# A helical minibinder against a YdhG-like domain-containing protein

Target, a YdhG-like domain-containing protein: MDSANKTRPTDGDVAAFLAAVPDERRRADGQFLAGLMSEVTGEPPVMWGPSIVGFGSRHYRYASGREGDVAAVSFSPRKAQTVLYLTGVPEDYADLLARLGPHTMGKGCLYLKRVDQADPTALREIIERSHQAAQTG

Starting binder, 74 residues: DDEEAEQLAIDYEYQAQNALIRGDFDMAREILISQRRNRRVERRYADRFGDVDEERVSRLSDEELQELVERVFQ

Folding the sequences together gives this model.
């Protein structure tokens, strides 16, 4: 399987990965997020595949019996924006998303064009809520 | 752009996985259909659908849907 190794953490150097992000804005936002997520979760940053920086882990099992691991909370610096991968559904974050500032929210993916323009308290609480949800399963 | 397509595919995969973990098969179906309709990513996964077209996805049973999601994103 050649999908990103999102179910398998790697020994990749997170600091080197983030420093190599070409766009200055994306790079700064990624470096900031790595620090913030590490602080909020108490977990070290770990590469999950080639482009996702994750913090902690959650085990899952499908009805089919297939199982694996996924980062409890994670992000990826993208060309045009930063993606946060959250546990749960958008409704779990509605109060925080209302205060966050500009964003787009999918079915578990939170997109920020400028992390430095997000409400820092709301952002921290989103990360904390996602991490806590992953811990309780 | 192959890099953008890969990134979008990762996001679709994550969201479908998240729905399956929650047992929300209606959401998983919606996500898979959305992926089929996204011109940036549709070619990446076309072969993994086999003979299942977009219309058929909307009518799959929960069990068939889970098997398809696992095949497409594995």

The site combined target strands bearing Y60, Y62, Y85, C109 and Y111 with loops bearing R78 and K107. Helix 1 of the starting binder supplied most of the contacts. Its D11 formed a salt bridge with target R78 and hydrogen bonds with Y85 and Y111, while binder Y14, L20 and I21 lay against target tyrosines. Helix 2 met target K107, and helix 5 met the stretch from target Y62 to R66.

Nothing here was measured in a laboratory: the structures and the outcomes are all computed predictions. Each step applied substitutions to the best design so far, called the baseline, and was compared with it.

## Helix 1 across the target strands

Step 1 combined Q15V and I21V and scored about level with the baseline. Binder Q15 had hydrogen-bonded to the backbone of target K107, which a valine side chain cannot do, and V15 instead rested on target Y85 and C109. V21 kept the contact with target Y60 and added Y62, G68 and V70. The pose shifted, and binder Q17 let go of target Y60. New packing may have offset the lost hydrogen bonds. Neither substitution was kept.

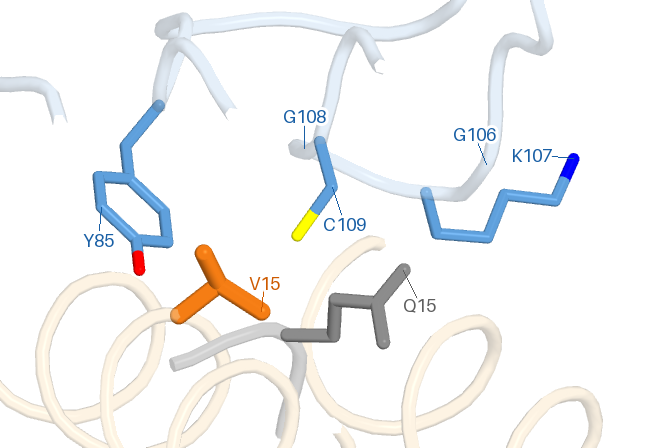
Q15V beside target Y85, K107 and C109, with the old side chain in gray, the new one in orange and target residues in blue. Each close-up shows one of several predicted models, with close polar atoms joined by dashes; some don't hold up in repeat predictions, and the text doesn't count them.

Step 2, N18W, outperformed the baseline in silico and was carried forward. The asparagine had made a hydrogen bond to the backbone of target G88, whereas the tryptophan spread over target R58, V70, T87 and A134. With a shift in pose, binder Y14 reached target I52 and binder R22 hydrogen-bonded to the backbone of target T87. The gain belongs to this lone substitution, probably because the broad indole ring covered nonpolar surface beyond the reach of a small amide.

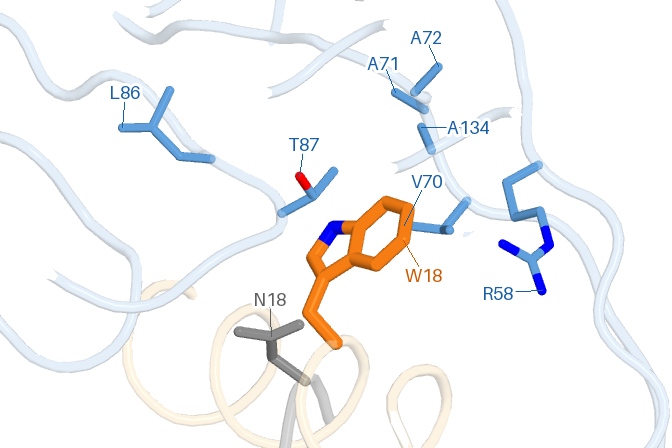
N18W among target R58, V70, T87 and A134.

In step 3, L20F and I21D together scored far below the baseline and were dropped. Binder L20 had lain against target Y62, and binder I21 against target Y60. The variant could not be placed reliably, so its contacts are unknown. Burying a carboxylate beside an aromatic ring is a plausible cost, but the bulkier phenylalanine may also have contributed.

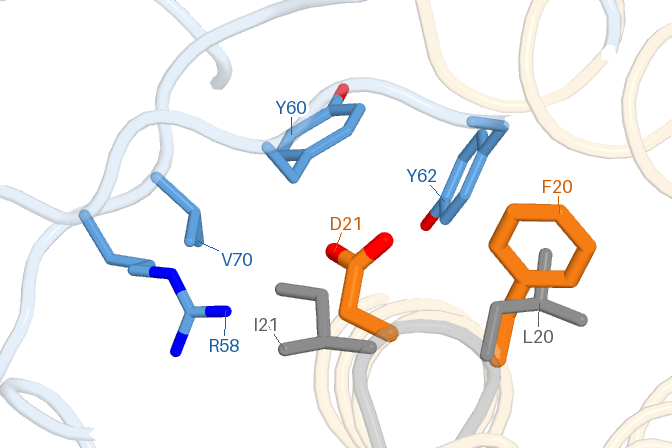
I21D and L20F, overlaid on the earlier pose, near target R58, Y60, Y62 and V70.

Step 4 made E6A, Y14H and W18N, a set expected to reduce affinity sharply. Binder E6 had no lasting contact, but Y14 had covered target I52, V70 and Y85, next to the patch under binder W18. No dependable pose emerged. Making both aromatic positions smaller and more polar likely removed much of the nonpolar core of the interface. The baseline was unchanged.

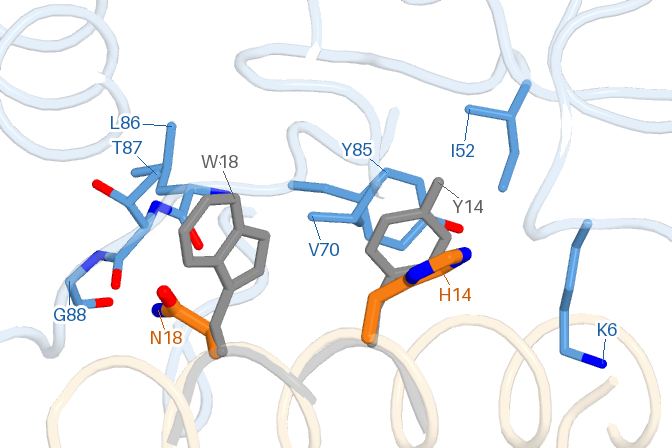
Y14H and W18N, overlaid on the earlier pose, with target I52, V70, Y85 and T87.

Step 5 paired Y14S with L20F and was far inferior by the score. The binder adopted a different pose, in which S14 hydrogen-bonded to target Y111 and no longer covered the tyrosine's former patch. F20 only grazed target T7, where leucine had sat on target Y62. Losing the ring at position 14 may have unseated the helix, although L20F was also present in step 3 and cannot be cleared. Both were discarded.

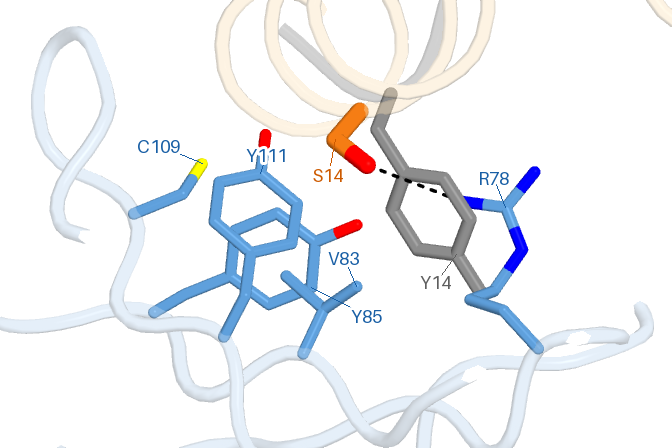
Y14S near target R78, Y85 and Y111, with the old binder superposed on the new pose.

## Helix 1 and the binder's C-terminal end

Step 6 introduced E6A, E13Y and E70F, scored above the baseline and replaced it. In helix 1, A6 just brushed target K6, and position 13 traded a salt bridge with that lysine for packing against target T7. In helix 5, F70 lost the glutamate's salt bridge with target R66 but stayed against it, a reasonable arrangement since aromatic rings pair well with arginine. Binder R48 also ceased to sit near the like-charged target K6, while binder Q17 and E30 gained contacts with target Y62 and K107, respectively. Any of these changes could have helped.

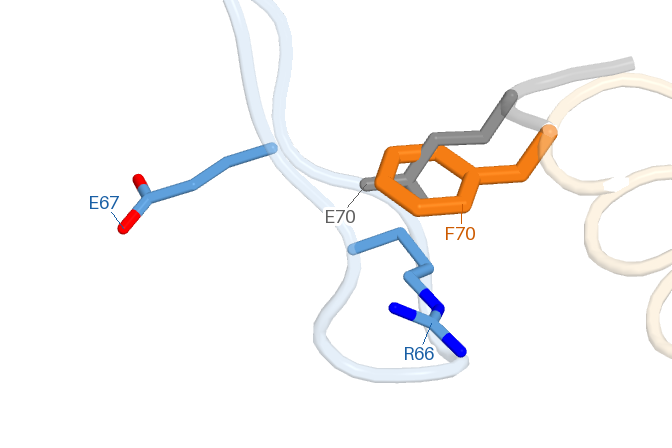
E70F beside target R66 and E67.

With D11Y, L20D and Q74Y, step 7 underperformed heavily in silico and was set aside. There was no trustworthy pose to inspect. Tyrosine at position 11 could not have kept the salt bridge to target R78, and may have crowded target Y85 and Y111. Aspartate at position 20 put a charge where leucine had met target Y62. Either seems a likelier cause than the change at binder Q74, which had only skimmed the target's N-terminus.

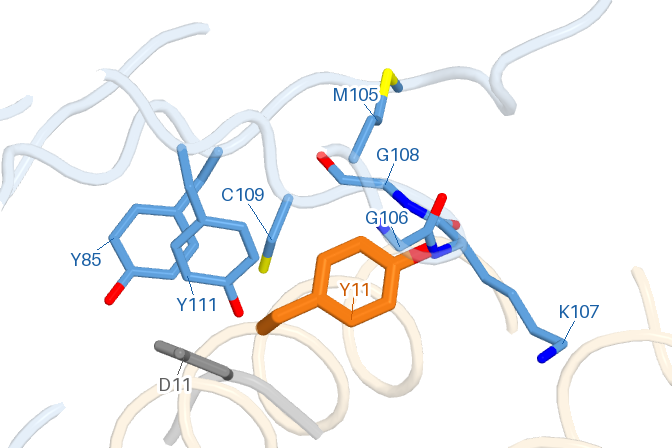
D11Y, overlaid on the earlier pose, near target Y85, K107, C109 and Y111.

Step 8 tried Y13Q, Q17I and W18K, which were expected to reduce affinity greatly and were not kept. The placement of the variant was again uncertain. Binder Y13 had touched target T7, and binder Q17 had made hydrogen bonds to target Y60 and Y62 that isoleucine cannot supply. Lysine at position 18 would have brought a positive charge toward target R58 while removing the indole. These likely costs could not be separated.

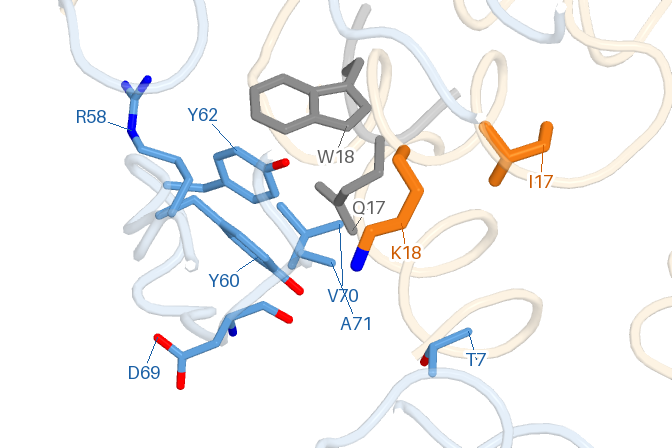
W18K and Q17I, overlaid on the earlier pose, with target R58, Y60, Y62 and V70.

## Around target K107, Y62 and R78

Step 9, S34E in helix 2 with E42R in helix 3, left the score essentially unchanged, and the baseline stood. Neither position had been in steady contact. E34 now formed a salt bridge with target K107, while R42 stayed off the interface. Binder Q17 moved its packing from target Y60 to V70, and binder Q7 and Y13 lost a backbone hydrogen bond to target R78 and contact with target T7, respectively. The new ion pair may have been worth little in water, or these losses may have cancelled it.

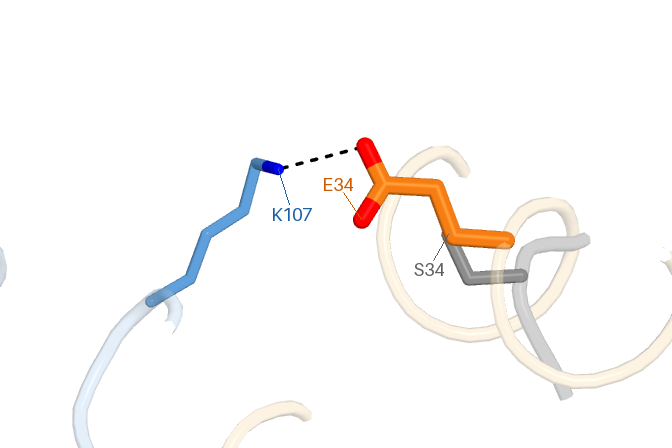
S34E beside target K107.

Step 10 made the single helix 5 substitution Q66Y, which scored below the baseline and was rejected. Both glutamine and tyrosine rested on target Y62. However, binder Q17 lost its hydrogen bond and packing with that residue, and binder Y13 left target T7. The larger ring perhaps disturbed the way helices 1 and 5 shared target Y62.

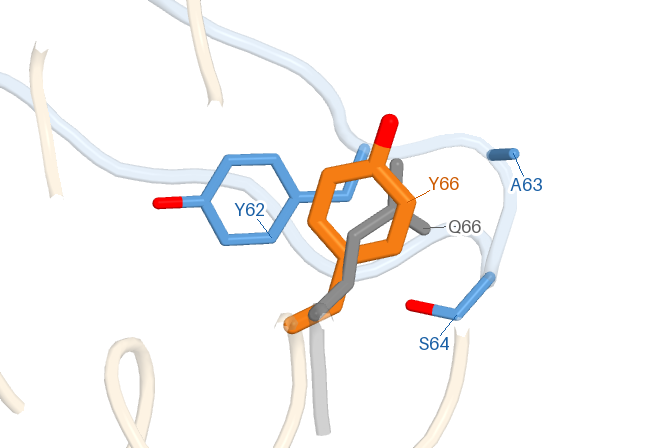
Q66Y next to target Y62, A63 and S64.

Step 11 combined D11R with M27S and was far inferior by the score, so neither was retained. The variant had no reliable placement. Arginine at position 11 would have faced target R78 with a like charge and a much longer side chain, probably breaking up the network with target Y85 and Y111. That reading agrees with step 7, though here binder M27, which had leaned on target K107, was shortened too.

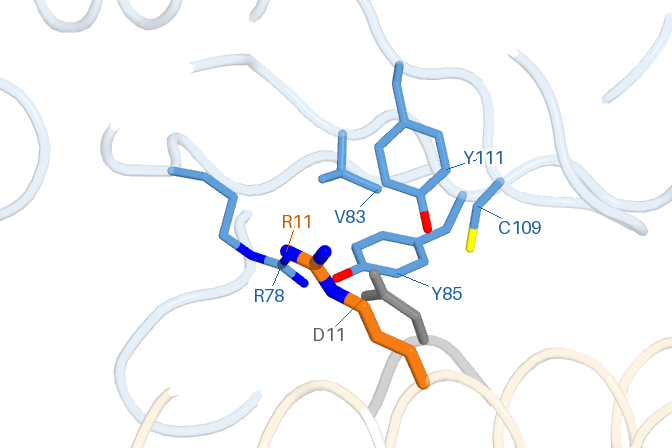
D11R, overlaid on the earlier pose, among target R78, Y85, C109 and Y111.

Step 12, A9F with M27T, was expected to enhance affinity and became the baseline. Position 9 in helix 1 had no persistent target contact before or after, and T27 lay against target K107 as methionine had. Binder Q17 lost its packing with target Y62. The contacts do not explain the gain, which cannot be assigned to either substitution.

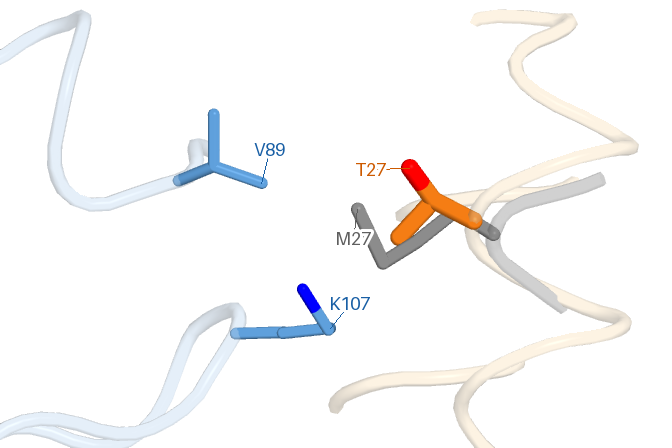
M27T near target V89 and K107.

## The helix 5 edge and the helix 1 face

E63F, Q66F and Q74G made up step 13, which underperformed in silico and was not adopted. Binder E63 had scarcely reached target A63, and F63 settled against target S64. F66 stayed on target Y62, the terminal residue remained marginal, and binder I21 lost contact with target R58. As in step 10, a ring at position 66 found no new partner, though its share of the decline is uncertain here.

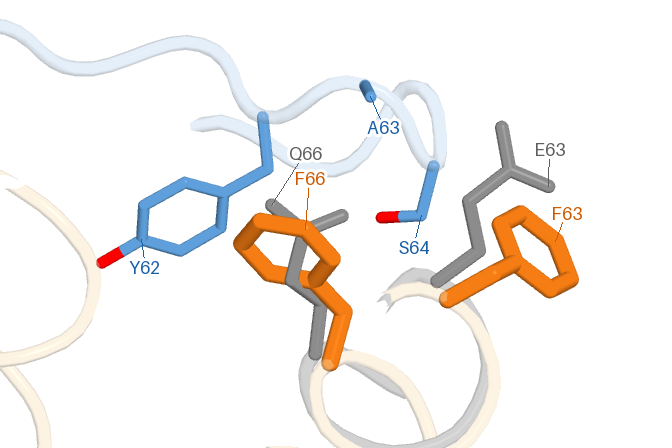
Q66F and E63F beside target Y62, A63 and S64.

Step 14 brought I10M, Y45H and Q74H and scored below the baseline, which stayed in place. Position 10 remained at the fringe of the interface, and position 45 in helix 3 remained outside it. H74, unlike the loosely engaged glutamine, hydrogen-bonded to target Y60, while binder Q17 lost its hold there. Target V70 gained contact with binder I21 but lost binder Y14. The histidine may have competed with Q17, although a similar loss at Q17 had carried no net cost in step 1.

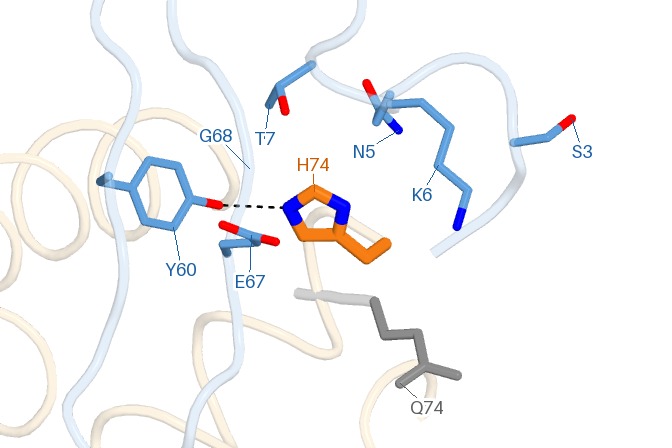
Q74H with target S3, N5, T7 and Y60.

In step 15, Y13G and E67K were expected to reduce affinity substantially, and both were dropped. Binder Y13 had by then only a glancing contact with target Y60, and glycine had none, but glycine also tends to destabilize a helix. In helix 5, K67 lost the salt bridge that binder E67 had made with target R66. Binder Q15 and Q17 lost hydrogen bonds to target K107 and Y62, and binder W18 left target A72. A looser helix 1, the charge reversal or both could account for the result.

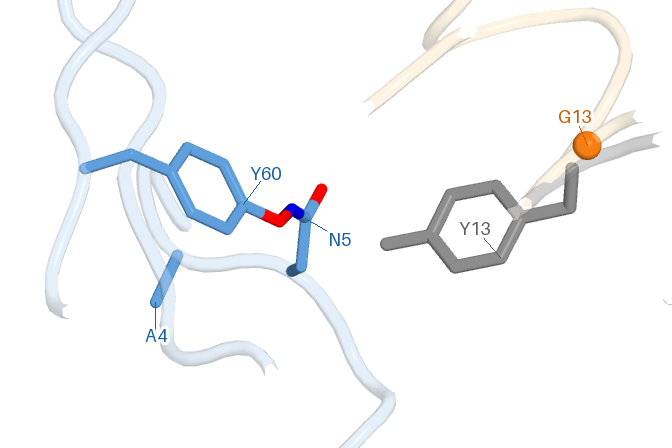
Y13G near target A4, N5 and Y60.

Step 16 joined Q7D to W18N and scored far below the baseline, so it was not kept. D7 added a salt bridge to the existing contact with target R78. N18 returned to its hydrogen bond with the backbone of target G88, vacating target R58, V70, A72, T87 and A134. Binder Q15 and Q17 also lost hydrogen bonds to target G108 and Y62. Given step 2, removal of the tryptophan is the likeliest cause, and the added salt bridge did not make up the difference.

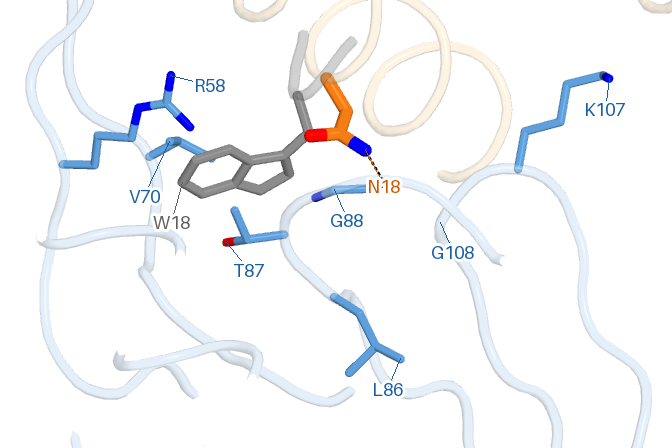
W18N among target R58, V70, T87 and G88.

## The whole interface

The best design came from step 12 and carried E6A, A9F, E13Y, N18W, M27T and E70F. It scored far above the starting binder, and its interface was predicted with confidence.

Its sequence: DDEEAAQLFIDYYYQAQWALIRGDFDTAREILISQRRNRRVERRYADRFGDVDEERVSRLSDEELQELVFRVFQ

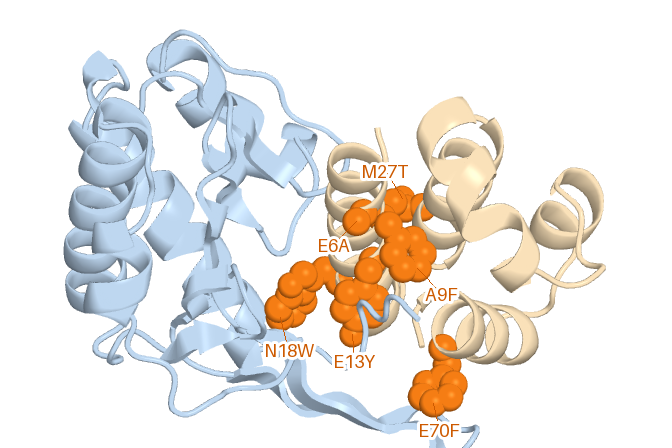
The whole final complex, with the target in pale blue, the binder in pale orange and side chains that differ from the start as orange spheres.

The predictions favored a binder whose first helix presented a nonpolar core flanked by polar anchors. The clearest preference was for tryptophan at position 18, over target R58, V70, A72, T87 and A134. Evidence from combined substitutions also supported tyrosine at 14 against target I52, V70 and Y85, a short acidic side chain at 11 for target R78, Y85 and Y111, and aliphatic residues at 20 and 21 against target Y62 and Y60. Binder Q15 and Q17 supplied hydrogen bonds, although valine at 15 was tolerated alongside I21V.

At the edges, the favored design met target K107 with T27, E30 and I31, target Y62 with Q66, and target R66 with E67 and F70. The predictions argued against tyrosine at binder position 66 and, less directly, against smaller polar residues at 14 or 18, bulky or positive ones at 11, aspartate at 20 or 21, and glycine at 13 together with lysine at 67. Variants that added salt bridges at the rim brought no predicted gain, whereas covering the patch around target V70 with tryptophan did.